Researcher: The target is a GyrI-like domain-containing protein from Gammaproteobacteria: MKPVSIEAIQVHGLVVRTRNVDEMNPETSKIAPLWQQFWQDVAPLLDEQKSQVYGVYYDYESDASGEFNVMAGTDFLTNDNASLKPVTIEKGNYLVFVGKGDMPQTVINTWADIWAYFSADNCEYQRAYTTDFELWKGGDEVHIHIAVK

The starting design is a 65-residue minibinder: MRKLTKEELQRIYREFMRYLAAFRRYIQKNRGKFSEKELAELAEMASIAASSFMAFYFYYERLNQ

How does it sit?

Modeller: Its second helix lies along target W35, W39, Y57, W111 and W136, while its first covers target M24, P104 and I108. All structures and binding changes here are computed, not measured.

Researcher: S52T+F58G in the binder's second helix: good idea or bad idea for binding?

Modeller: S52 touches target V107 and hydrogen-bonds to W111 and E134; F58 rests against target W35, Q36 and W39. Good idea: predicted affinity rises, making this the incumbent. T52 keeps those bonds and adds packing against target E134, W136 and V142, while G58 only grazes W39. Threonine's methyl may fill a gap, though neither mutation is tested alone.

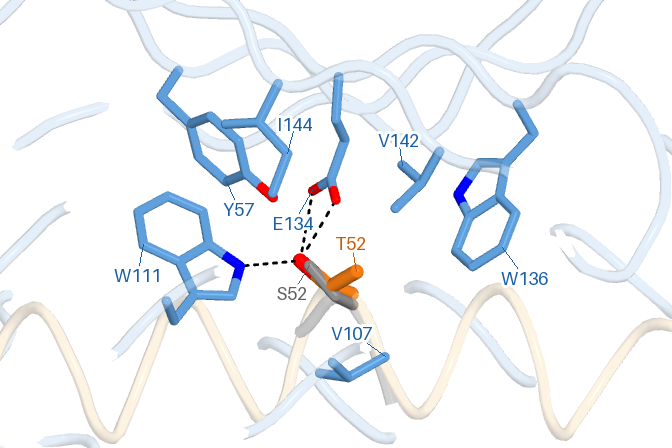
S52T, with the old side chain gray, the new orange, and target residues including W111, E134 and W136 blue. The close-ups each come from a single predicted structure, whose polar contacts are dashed; only those that persist from model to model count as bonds in the text.

Researcher: Consider I48Y+F53Y. Does it raise, lower or preserve binding?

Modeller: I48 contacts target Y57, F68 and W111, and F53 meets target P104. It lowers predicted binding sharply. The tyrosines keep those contacts, and Y48 adds hydrogen bonds to target Y60 and W111, but binder A55 loses its hold on W39 and W136. Extra bulk may displace the helix.

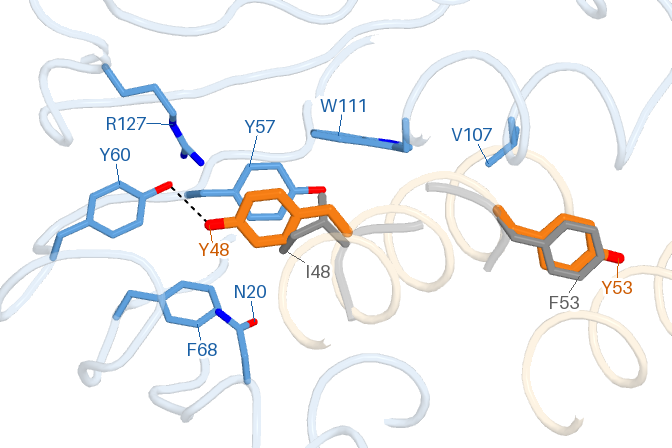
I48Y+F53Y with target Y57, Y60, F68 and W111.

Researcher: I'm deciding whether to order E44P+R62N. Does it bind better or worse than the incumbent?

Modeller: E44 forms a salt bridge with target R127 and touches N20 and A64; R62 touches target A43. Far worse, by prediction. The binder cannot be placed reliably, so its new contacts are unknown. Proline plausibly disrupts the second helix.

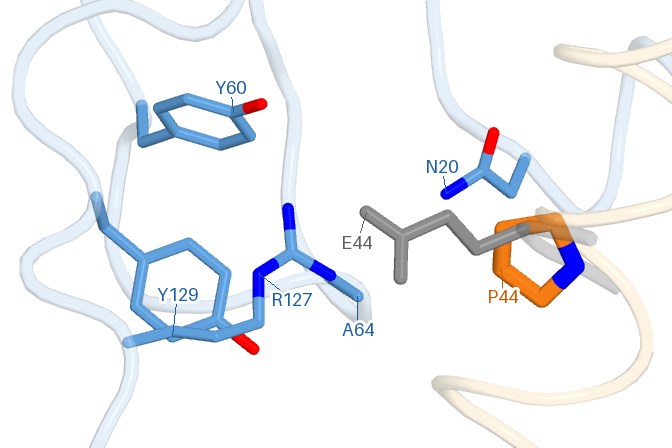
E44P with target N20, A64 and R127.

Researcher: R24E+S51K: good idea or bad?

Modeller: R24, on the first helix, touches target M24 and bonds to E23's backbone; S51 hydrogen-bonds to target W35 and Y57. Bad idea: predicted binding drops steeply. No dependable arrangement emerges. Burying lysine among aromatics could be costly, as could reversing the charge near target E23.

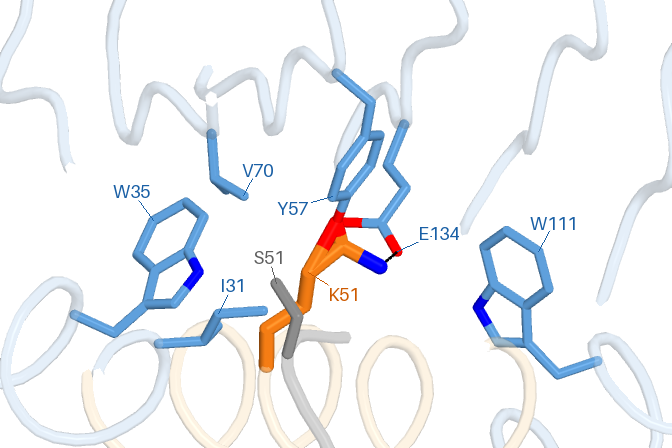
S51K with target I31, W35 and Y57.

Researcher: Does A40Y+Y60H raise, lower or preserve binding?

Modeller: A40 meets target A64 and S65; binder Y60 meets target G139. It preserves predicted binding, so the incumbent stays. Y40 also reaches target V21, and H60 bonds to G139's backbone. These sites may be too peripheral to matter much.

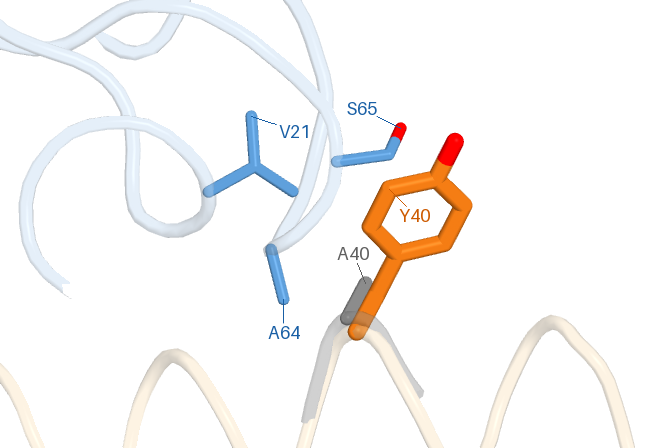
A40Y with target V21, A64 and S65.

Researcher: Would an A43E+A55N variant bind better or worse?

Modeller: Binder A43 touches target N20 and M24; A55 touches target W35 and W136, with a backbone bond to W39. Better: predicted binding improves, and both mutations carry forward. E43 adds target V21, and N55 gains a side-chain hydrogen bond to W39. Longer side chains may fill space the alanines leave, but their contributions cannot be separated.

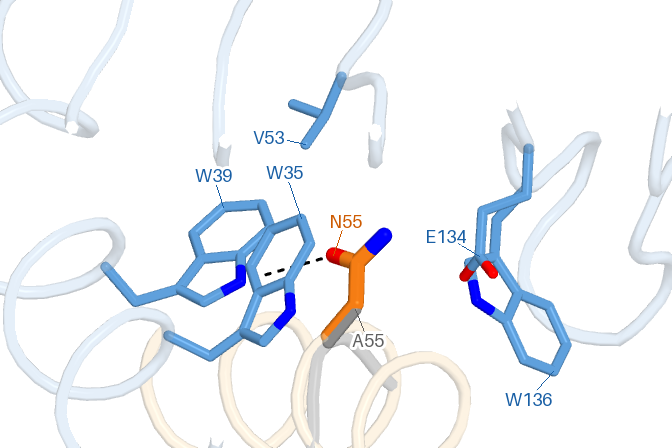
A55N with target W35, W39 and W136.

Researcher: Is R2K+I48G a good idea or a bad one?

Modeller: R2, in a loop, brushes target G138; I48 sits against target Y57, F68 and W111. A good one: modelled affinity rises, giving a new incumbent. K2 has no stable contact, while G48 trades packing for a backbone hydrogen bond to W111. Together with the tyrosine round, this suggests a small residue lets the helix settle, though R2K could contribute.

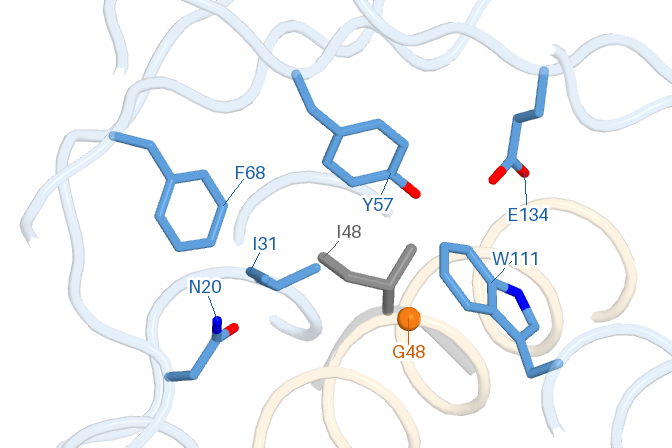
I48G with target Y57, F68 and W111.

Researcher: Consider E44A+F53I. What happens to binding?

Modeller: E44 still pairs with target R127, and F53 touches target P104. Predicted binding is preserved, and the incumbent stays. A44 loses the salt bridge, while I53 adds target V107. Either the bridge is dispensable or new packing offsets its loss.

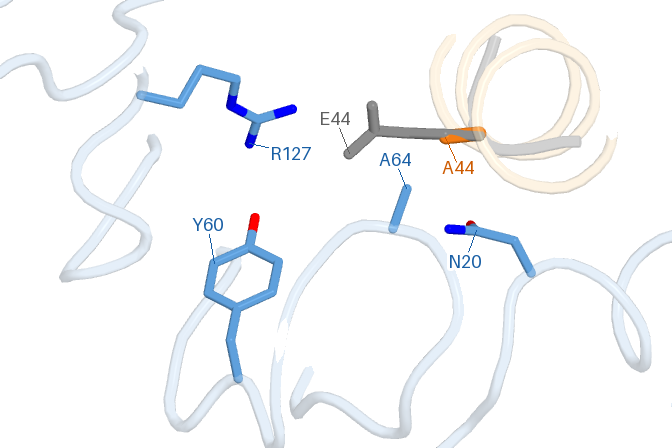
E44A with target N20, A64 and R127.

Researcher: If I order M45Q+S51V, should I expect better or worse?

Modeller: M45 lies against target W111, A112 and W115; S51 bonds to target W35 and Y57. Neither; expect about the same binding. Q45 keeps methionine's partners. V51 loses the hydroxyl's bonds but nestles against target I31, Y57 and V70, which may compensate.

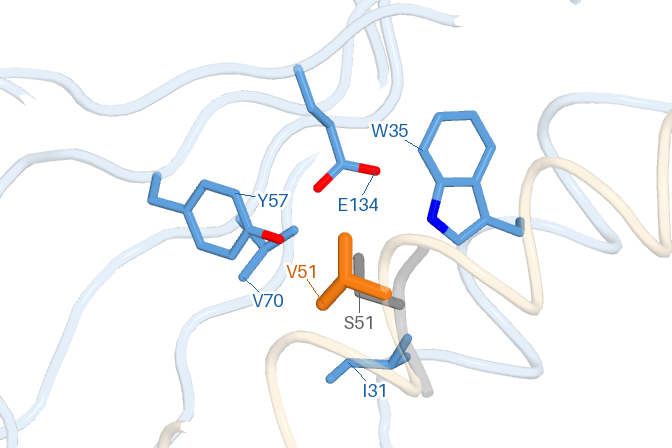
S51V with target I31, W35, Y57 and V70.

Researcher: E43K+A49I: good or bad for binding?

Modeller: E43 contacts target N20, V21 and M24; A49 contacts target W111. Neither, really: predicted binding holds steady. K43 keeps the same neighbours, suggesting that reach matters more than charge there. I49 gains target I108 as binder F16 loses it, perhaps an even trade.

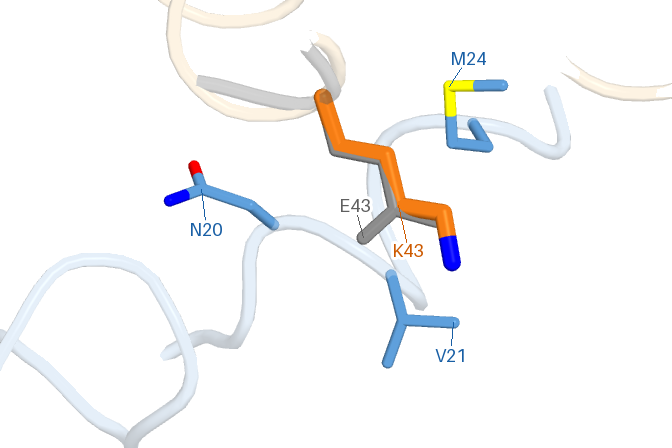
E43K with target N20, V21 and M24.

Researcher: Does I27Y+N55Q raise, lower or preserve it?

Modeller: I27, on the first helix, touches target M24; N55 touches target W35 and bonds to W39. It preserves computed binding. Y27 stays on M24. Q55 loses the side-chain bond but reaches target V53 and W136, so packing may substitute for it.

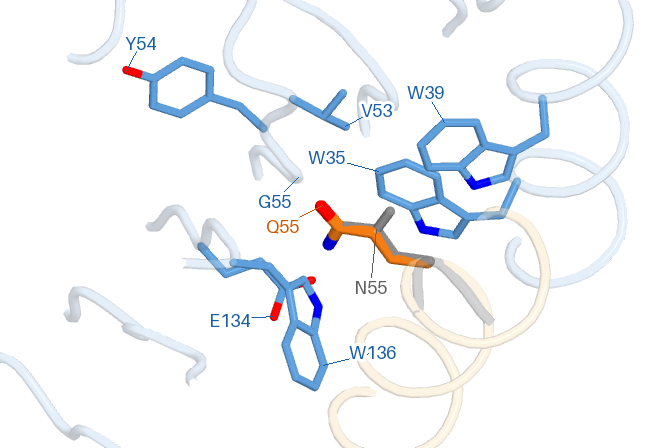
N55Q with target W35, W39, V53 and W136.

Researcher: I'm weighing E15K+A49Q. Better or worse than the incumbent?

Modeller: E15, also on the first helix, meets target P104; A49 meets target W111. About the same, by prediction. K15 retains P104, so that contact seems indifferent to charge. Q49 adds packing and a hydrogen bond to target I108's backbone; the contacts don't explain why that brings no gain.

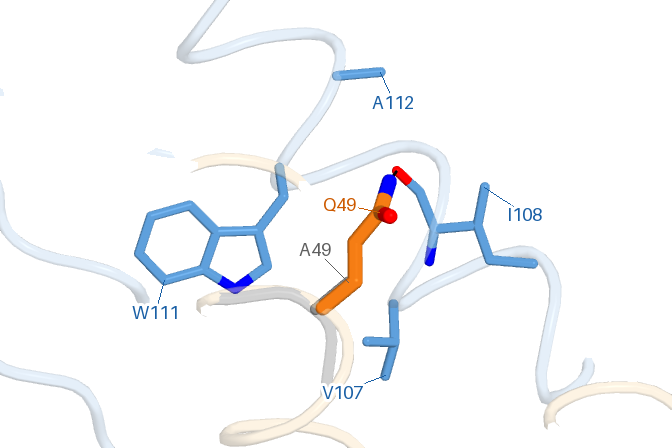
A49Q with target I108 and W111.

Researcher: M1T+A40M: good idea or bad?

Modeller: Binder M1 touches target G138, and A40 sits by target A64 and S65. Neither: modelled binding holds. T1 only skims G138 and G139, while M40 adds target D63. Both edges appear tolerant.

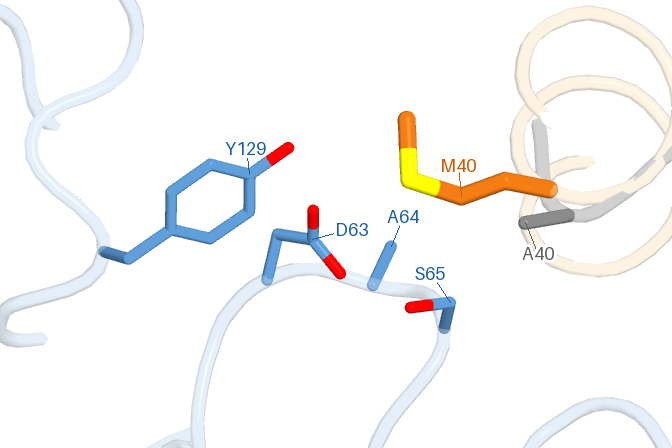
A40M with target D63, A64 and S65.

Researcher: Consider E44N+Y59F. Does binding move?

Modeller: E44 bridges to target R127, and Y59 leans on target W39. It is predicted to stay level. N44 hydrogen-bonds to R127 instead, and F59 keeps W39. Neither the charge nor the hydroxyl seems essential.

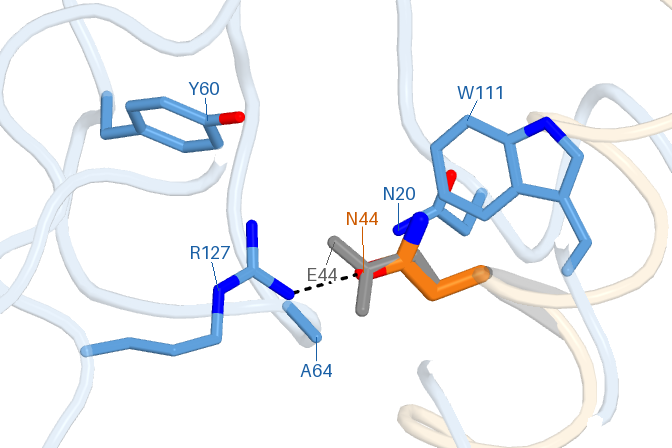
E44N with target N20, A64 and R127.

Researcher: Would R24K+S47N be a better or worse one to order?

Modeller: R24 bonds to the backbone of target E23 and M24; S47 bonds to target N20 and touches E23. Neither; predicted affinity is similar. K24 keeps the E23 bond and still touches M24, while N47 adds a bond to N20's backbone. Similar polar chemistry probably does the same job.

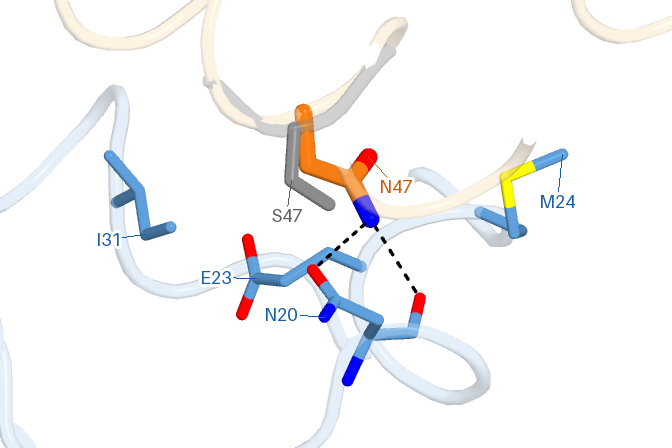
S47N with target N20, E23 and M24.

Researcher: E44H+M45Y: good idea or bad?

Modeller: E44 contacts target N20, A64 and R127; M45 contacts target W111, A112 and W115. Bad idea; predicted binding drops. H44 loses the salt bridge, bonds to N20 and reaches target Y60 and F68; Y45 exchanges A112 for target I114. Since variants with alanine or asparagine at 44 manage without the bridge, crowding by the rings is likelier, though either mutation could be responsible.

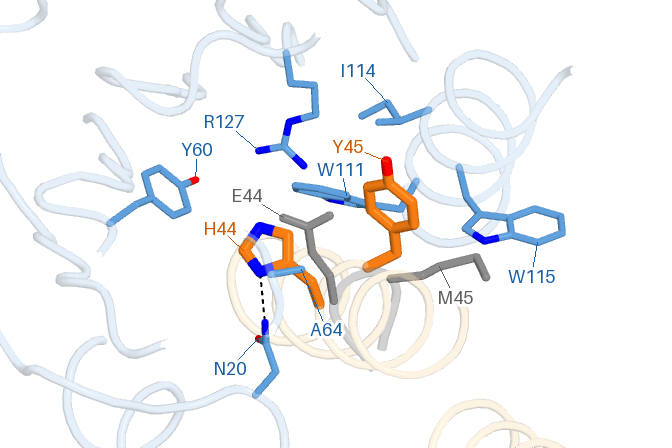
E44H+M45Y with target N20, Y60, W111, W115 and R127.

Researcher: Which design comes out best?

Modeller: The one carrying R2K+A43E+I48G+S52T+A55N+F58G, predicted to bind far better than the start: MKKLTKEELQRIYREFMRYLAAFRRYIQKNRGKFSEKELAELEEMASGAASTFMNFYGYYERLNQ

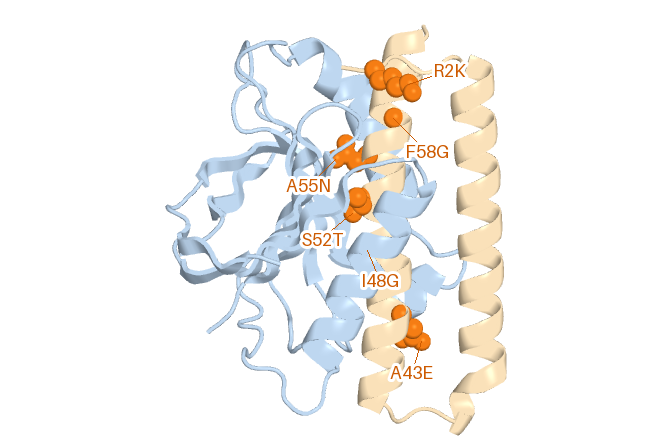
The final complex, target pale blue and binder pale orange, with side chains that differ from the start as orange spheres.

Researcher: What does this target want from a binder?

Modeller: The predictions favor a helix that presents small side chains to the target's aromatic centre: glycine at 48, serine or valine at 51, and threonine at 52, bonding to target W111 and E134. Around these they favor an amide at 55 beside target W35 and W39, a long residue of either charge at 43, and methionine or glutamine at 45. Binder I12, F16, Y19 and F56 cover target M103, P104 and I108, though they are never varied.

The predictions argue against proline at 44, tyrosine at 48, lysine at 51, and rings at both 44 and 45. Because the mutations come in pairs, each of these preferences remains an inference.